# Designing a minibinder against a Flavobacterium RelE/ParE toxin

The target is a RelE/ParE family toxin of a type II toxin-antitoxin system from Flavobacterium.

Target sequence: MEVIWTEKAEKTYSKNYEYLVENWSLTIAEKFDEEVLKTIDIISKNPHLGLYNRDFDFSSILVVKQITLFYTVVGGKILLLLFHDNRQKEVKDLF

Starting binder sequence: MLEEEREILEKMKKIHEGLKGDRSEMALFNLSTILEAFGILIKDESVASLLARIKRLIEDRDGDITEEEWEELLEIFAEAIEAYEERIEEEEAQ

All structures and binding effects here come from computation rather than measurement.

## Variant 1

The starting design, our first parent, receives four substitutions: E to Y at position 4, L to Y at 31, L to W at 41 and E to Y at 59. Binder E4 and E59 form salt bridges with target K77 and K8, respectively. L41 rests against target V74 and L79, while L31 grazes F56.

Put simply, this set is predicted to make the binder stick much less tightly. No reliable bound arrangement emerges. Lost charge pairs and aromatic bulk are both plausible causes, but they cannot be separated.

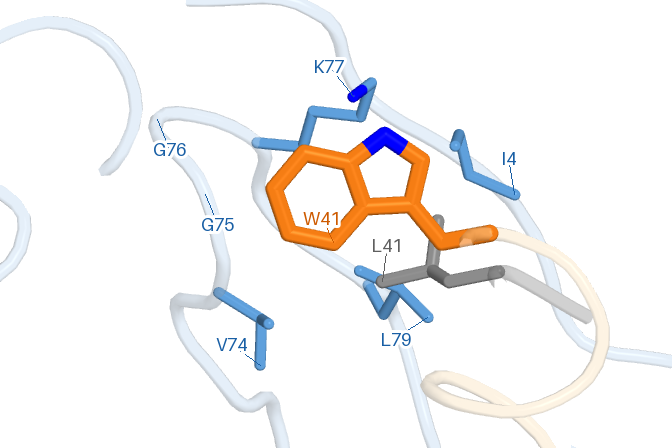
L to W at position 41, overlaid on the parent's pose near target V74 and L79, with the old side chain gray, the new one orange and target residues blue. In every panel, a dashed line is a polar contact in that particular model; the text goes by what most predictions agree on, which may be fewer bonds.

## Variant 2

L to V at position 19 shortens a helix 1 side chain that touches target F56.

The substitution appears to have essentially no effect on predicted binding, so the parent stays. Valine still reaches F56, suggesting that a smaller hydrophobic group suffices.

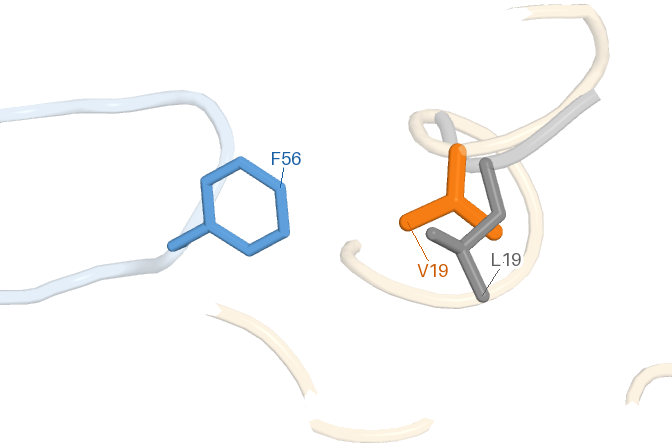
L to V at position 19, beside target F56.

## Variant 3

Next comes E to D at position 7, in helix 1. The glutamate lies against target V74 and hydrogen-bonds to the backbone of G75.

Aspartate vs. the parent: far weaker in the prediction. The model cannot place the binder with confidence. Since the charge is unchanged, reach probably matters: aspartate, one carbon shorter, may miss that backbone.

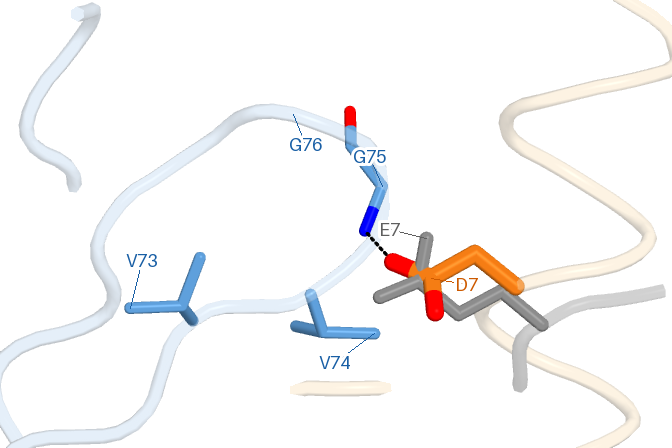
E to D at position 7, near target V74 and G75.

## Variant 4

I to M at position 8 replaces a helix 1 residue that also leans on target V74.

Put simply, methionine is expected to loosen the binder's grip greatly. The binding mode becomes uncertain. Both residues are hydrophobic, so isoleucine's compact, branched shape may be what fits here.

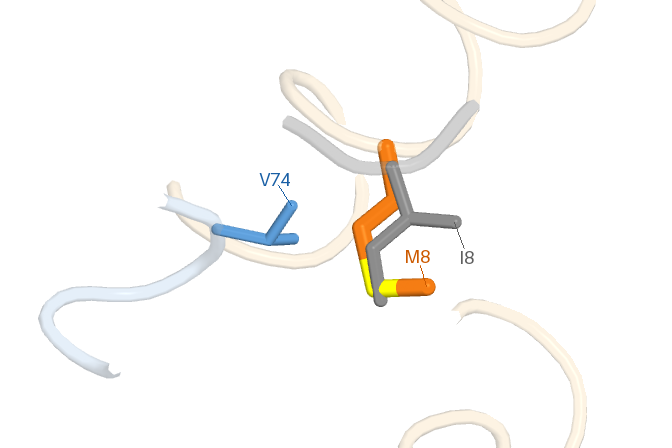
I to M at position 8, beside target V74.

## Variant 5

This variant combines N to L at position 30 with R to E at 87. In helix 2, N30 touches target F56 and F58; R87, in helix 4, has no lasting target contact.

The pair appears to impair predicted binding. L30 keeps F58 but trades F56 for F70, and binder T33 and E36 lose hydrogen bonds to target K8. Leucine may shift helix 2, though the charge reversal at 87 could also contribute.

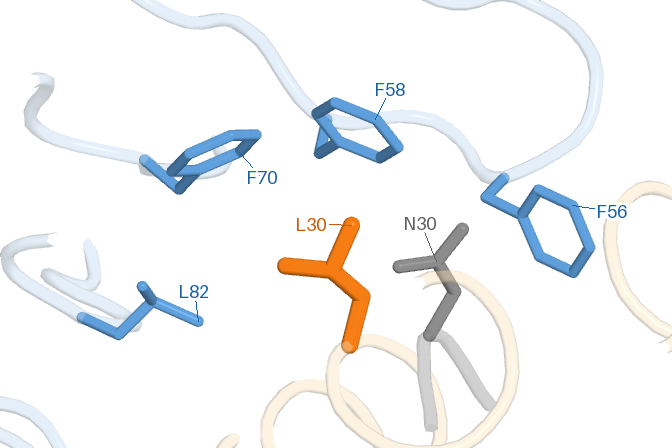
N to L at position 30, among target F56, F58 and F70.

## Variant 6

F to L at position 38 alters a helix 2 residue that only brushes target V74.

Leucine vs. the parent: much weaker computed binding. L38 grazes target V74 and L79, and binder K11 even gains hydrogen bonds, so the contacts do not explain the drop. Perhaps the ring supports the binder's own fold.

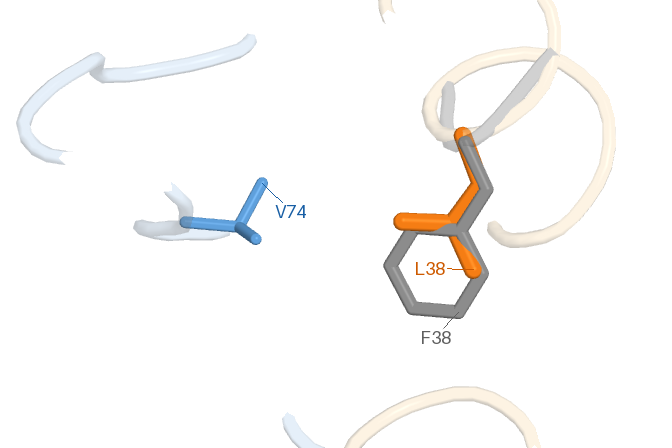
F to L at position 38, near target V74.

## Variant 7

Here the substitutions are K to E at position 11, K to L at 14, A to S at 37 and F to A at 38. Binder K11 touches target V74 and forms a salt bridge with D57, and A37 sits against L79. K14 skims target Y52 and R54, as F38 does V74.

Put simply, the combination is modelled as sticking far less tightly. No dependable complex results. Glutamate facing the negative D57 is one suspect, and losing F38 again is another, but neither is isolated.

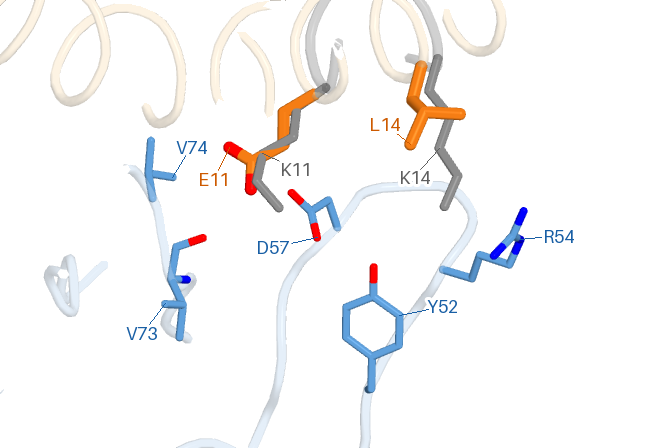
K to E at position 11 and K to L at 14, near target Y52, R54 and D57.

## Variant 8

T to M at position 33 changes a helix 2 residue that touches target K8 and L81 and hydrogen-bonds to K8.

Methionine appears to improve predicted binding, and this variant becomes the parent. M33 gives up the hydrogen bond but reaches target F58, F70, L81 and L82, while binder E36 gains a salt bridge with K8. The long, flexible side chain probably fills a hydrophobic patch that threonine cannot span.

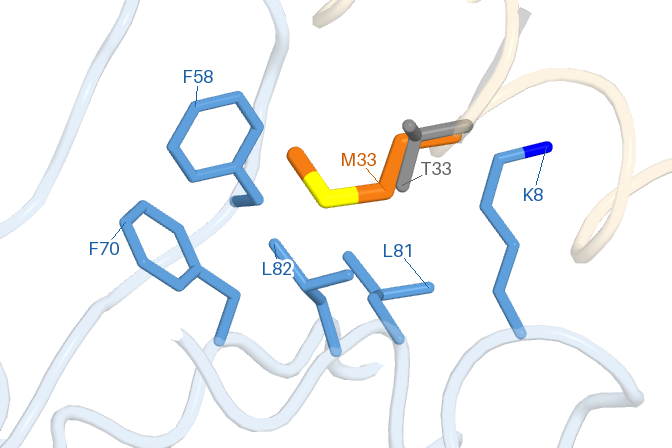
T to M at position 33, among target K8, F58, F70, L81 and L82.

## Variant 9

D to G at position 62 and G to A at 63 alter a binder loop. Neither original residue touches the target consistently.

The new loop vs. the parent: stronger predicted binding, so both substitutions carry forward. Both residues graze target F95, and A63 also skims K92. Binder M26 and L28 gain contacts with target V91 and F95, and K14 hydrogen-bonds to the R54 backbone, although E59 loses its salt bridge. The loop may help the target's C-terminal end settle against the binder.

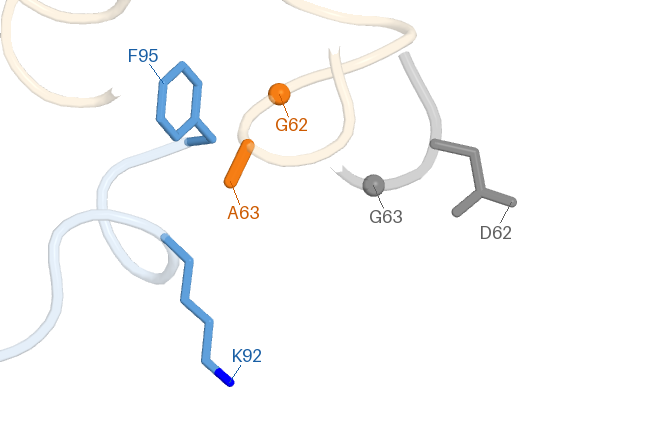
D to G at position 62 and G to A at 63, near target K92 and F95, with the old binder overlaid on the new pose.

## Variant 10

N to F at position 30 is now tried alone, where the asparagine meets target F56 and F58.

Put simply, phenylalanine makes the modelled binder hold on much less tightly. It touches the same rings, but binder I34 loses target T72 and K14 loses its bond to R54. Extra bulk may displace neighboring residues, so an aromatic environment need not favor another ring.

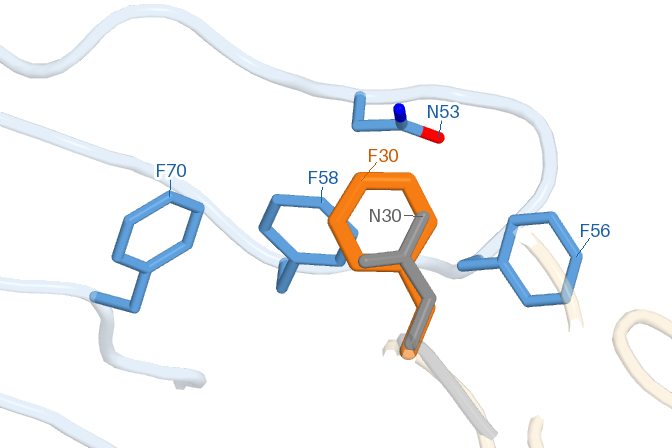
N to F at position 30, near target F56 and F58.

## Variant 11

E to P at position 25 accompanies N to F at 30. Binder E25, early in helix 2, touches target V91, while N30 contacts F56 and F58.

Together they appear to impair computed binding, though less than F30 alone. Both new residues keep the same partners, leaving the difference unexplained by contacts. Proline, often comfortable at the start of a helix, may partly compensate.

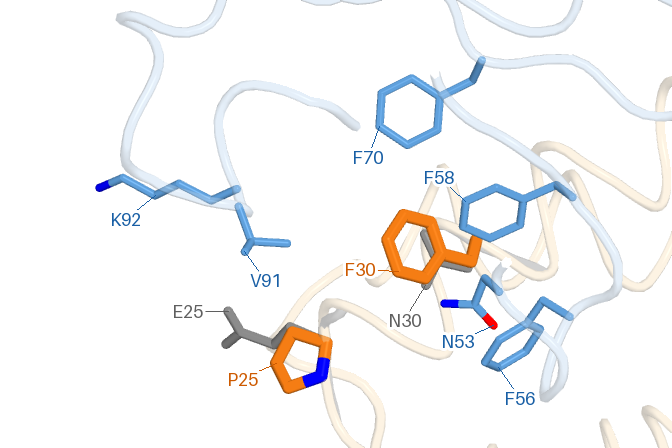
E to P at position 25 and N to F at 30, near target V91, F56 and F58.

## Variant 12

E to D at position 67 shortens a helix 4 residue with no steady target partner.

Aspartate vs. the parent: equivalent in the prediction, and not retained. D67 also stays clear of the target, which probably explains why this swap is tolerated here but not at position 7.

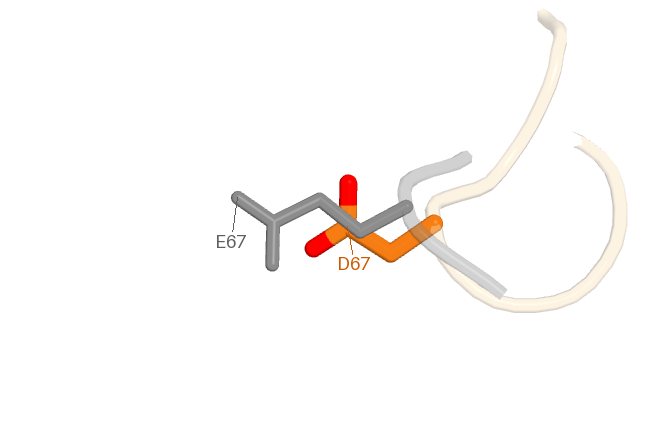
E to D at position 67, with no target residue close enough to show.

## Variant 13

N to F at position 30 is paired with I to M at 34. In the parent, N30 meets target F56 and F58, and I34 meets T72.

Put simply, the pair is predicted to weaken the binder's hold, although less than F30 alone. Those contacts persist, but binder K14 and E36 lose hydrogen bonds to the backbone of target R54 and E7, while K11 gains others. Flexible methionine may ease crowding around F30 without removing it.

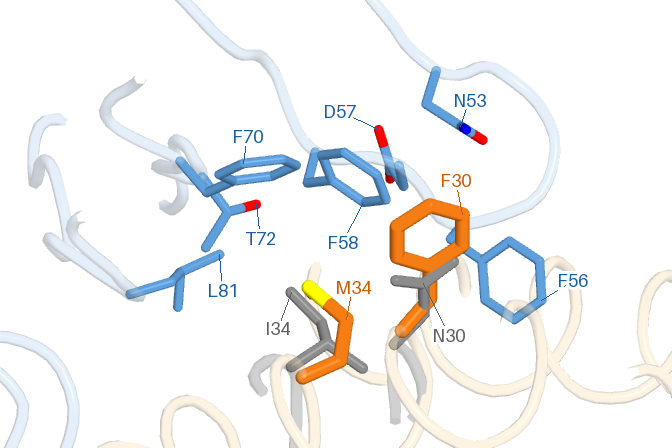
N to F at position 30 and I to M at 34, near target F56, F58 and T72.

## Variant 14

Helix 2 receives L to I at position 31 and I to Y at 40. Binder L31 lightly touches target F56, and I40 lies against I4 and T6.

These substitutions appear to impair predicted binding severely. I31 still grazes F56 and Y40 adds target L79, but binder E4 loses its salt bridge with K77, and E25 and M26 lose V91. Tyrosine may tilt the binder, though isoleucine's branching could also disturb the helix.

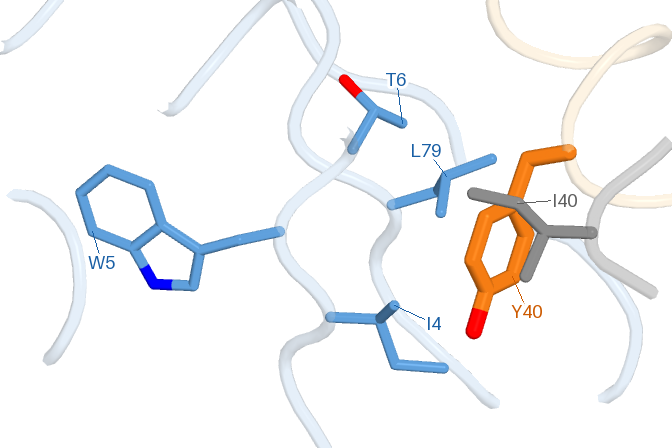
I to Y at position 40, near target I4, T6 and L79.

## Variant 15

This variant has K to R at position 11, I to L at 15, E to P at 25 and M to L at 26. Binder K11 touches target V74 and pairs with D57, I15 touches F56, and E25 and M26 meet V91.

The set vs. the parent: stronger modelled binding, making it the new parent. R11 keeps the salt bridge and hydrogen-bonds to target T72 and the backbone of D57 and V73. L15 and L26 keep their partners, P25 moves to target F95, and binder E59 regains K8. Arginine's multiple hydrogen-bond donors plausibly help, but the gain belongs to the whole set.

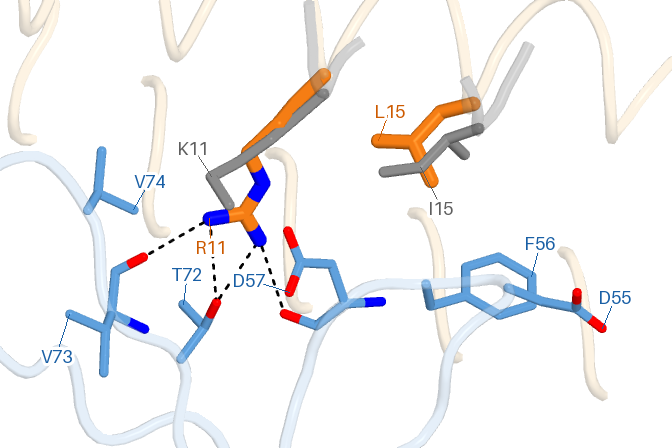
K to R at position 11 and I to L at 15, near target F56, D57, T72 and V73.

## Variant 16

G to V at position 18, in helix 1, joins A to N at 27, in helix 2. Binder G18 has no stable target contact, and A27 just reaches target F56.

Put simply, the binder is expected to stick about as before, so the parent stays. Both new residues touch F56, and V18 also meets target D55. However, binder R11 and E59 lose their salt bridges, which may cancel any benefit.

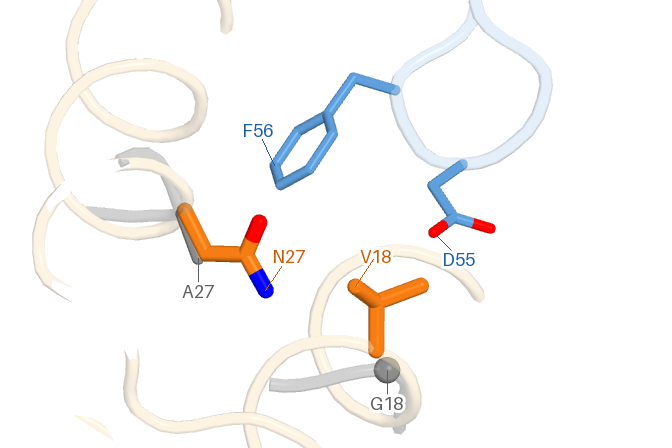
G to V at position 18 and A to N at 27, near target D55 and F56.

## The resulting design

Variant 15 is the best overall, carrying the substitutions from variants 8, 9 and 15. Its interface is modelled with confidence, and its predicted binding is far stronger than the starting design's.

Final binder sequence: MLEEEREILERMKKLHEGLKGDRSPLALFNLSMILEAFGILIKDESVASLLARIKRLIEDRGADITEEEWEELLEIFAEAIEAYEERIEEEEAQ

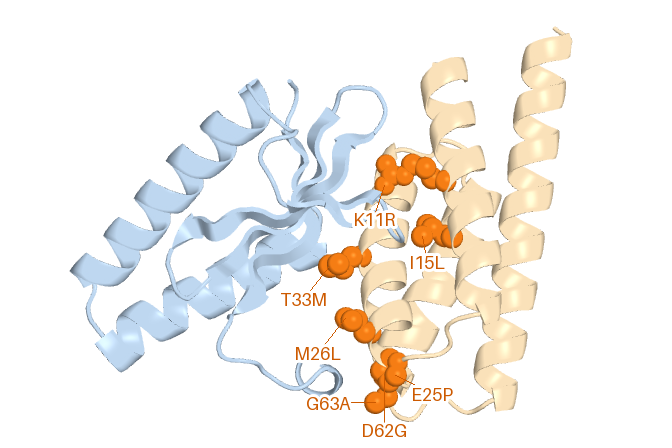
The final complex, with the target pale blue, the binder pale orange and side chains that differ from the start as orange spheres.

## What this target wants from a binder

The predictions favor hydrophobic side chains of the right shape along helix 2. Methionine at binder position 33, facing target F58, L81 and L82, is the only gain traced to a single substitution. Around it, binder F29, I34, A37, I40 and L41 cover the target's largely nonpolar surface.

In helix 1, they favor full-length glutamate at 7 for the target's G75 backbone, isoleucine at 8 against V74, and a positive hydrogen-bond donor at 11 facing D57. Binder E4 and E59 complement target K77 and K8. Near target V91 and F95, binder P25, L26 and the G62–A63 loop are favored, though only as parts of combinations.

The predictions argue against replacing the small, polar N30 with a bulkier hydrophobic residue, shrinking F38, or introducing several large aromatics at once. Even conservative swaps can be costly at positions 7 and 8, and added contacts alone do not ensure better predicted binding.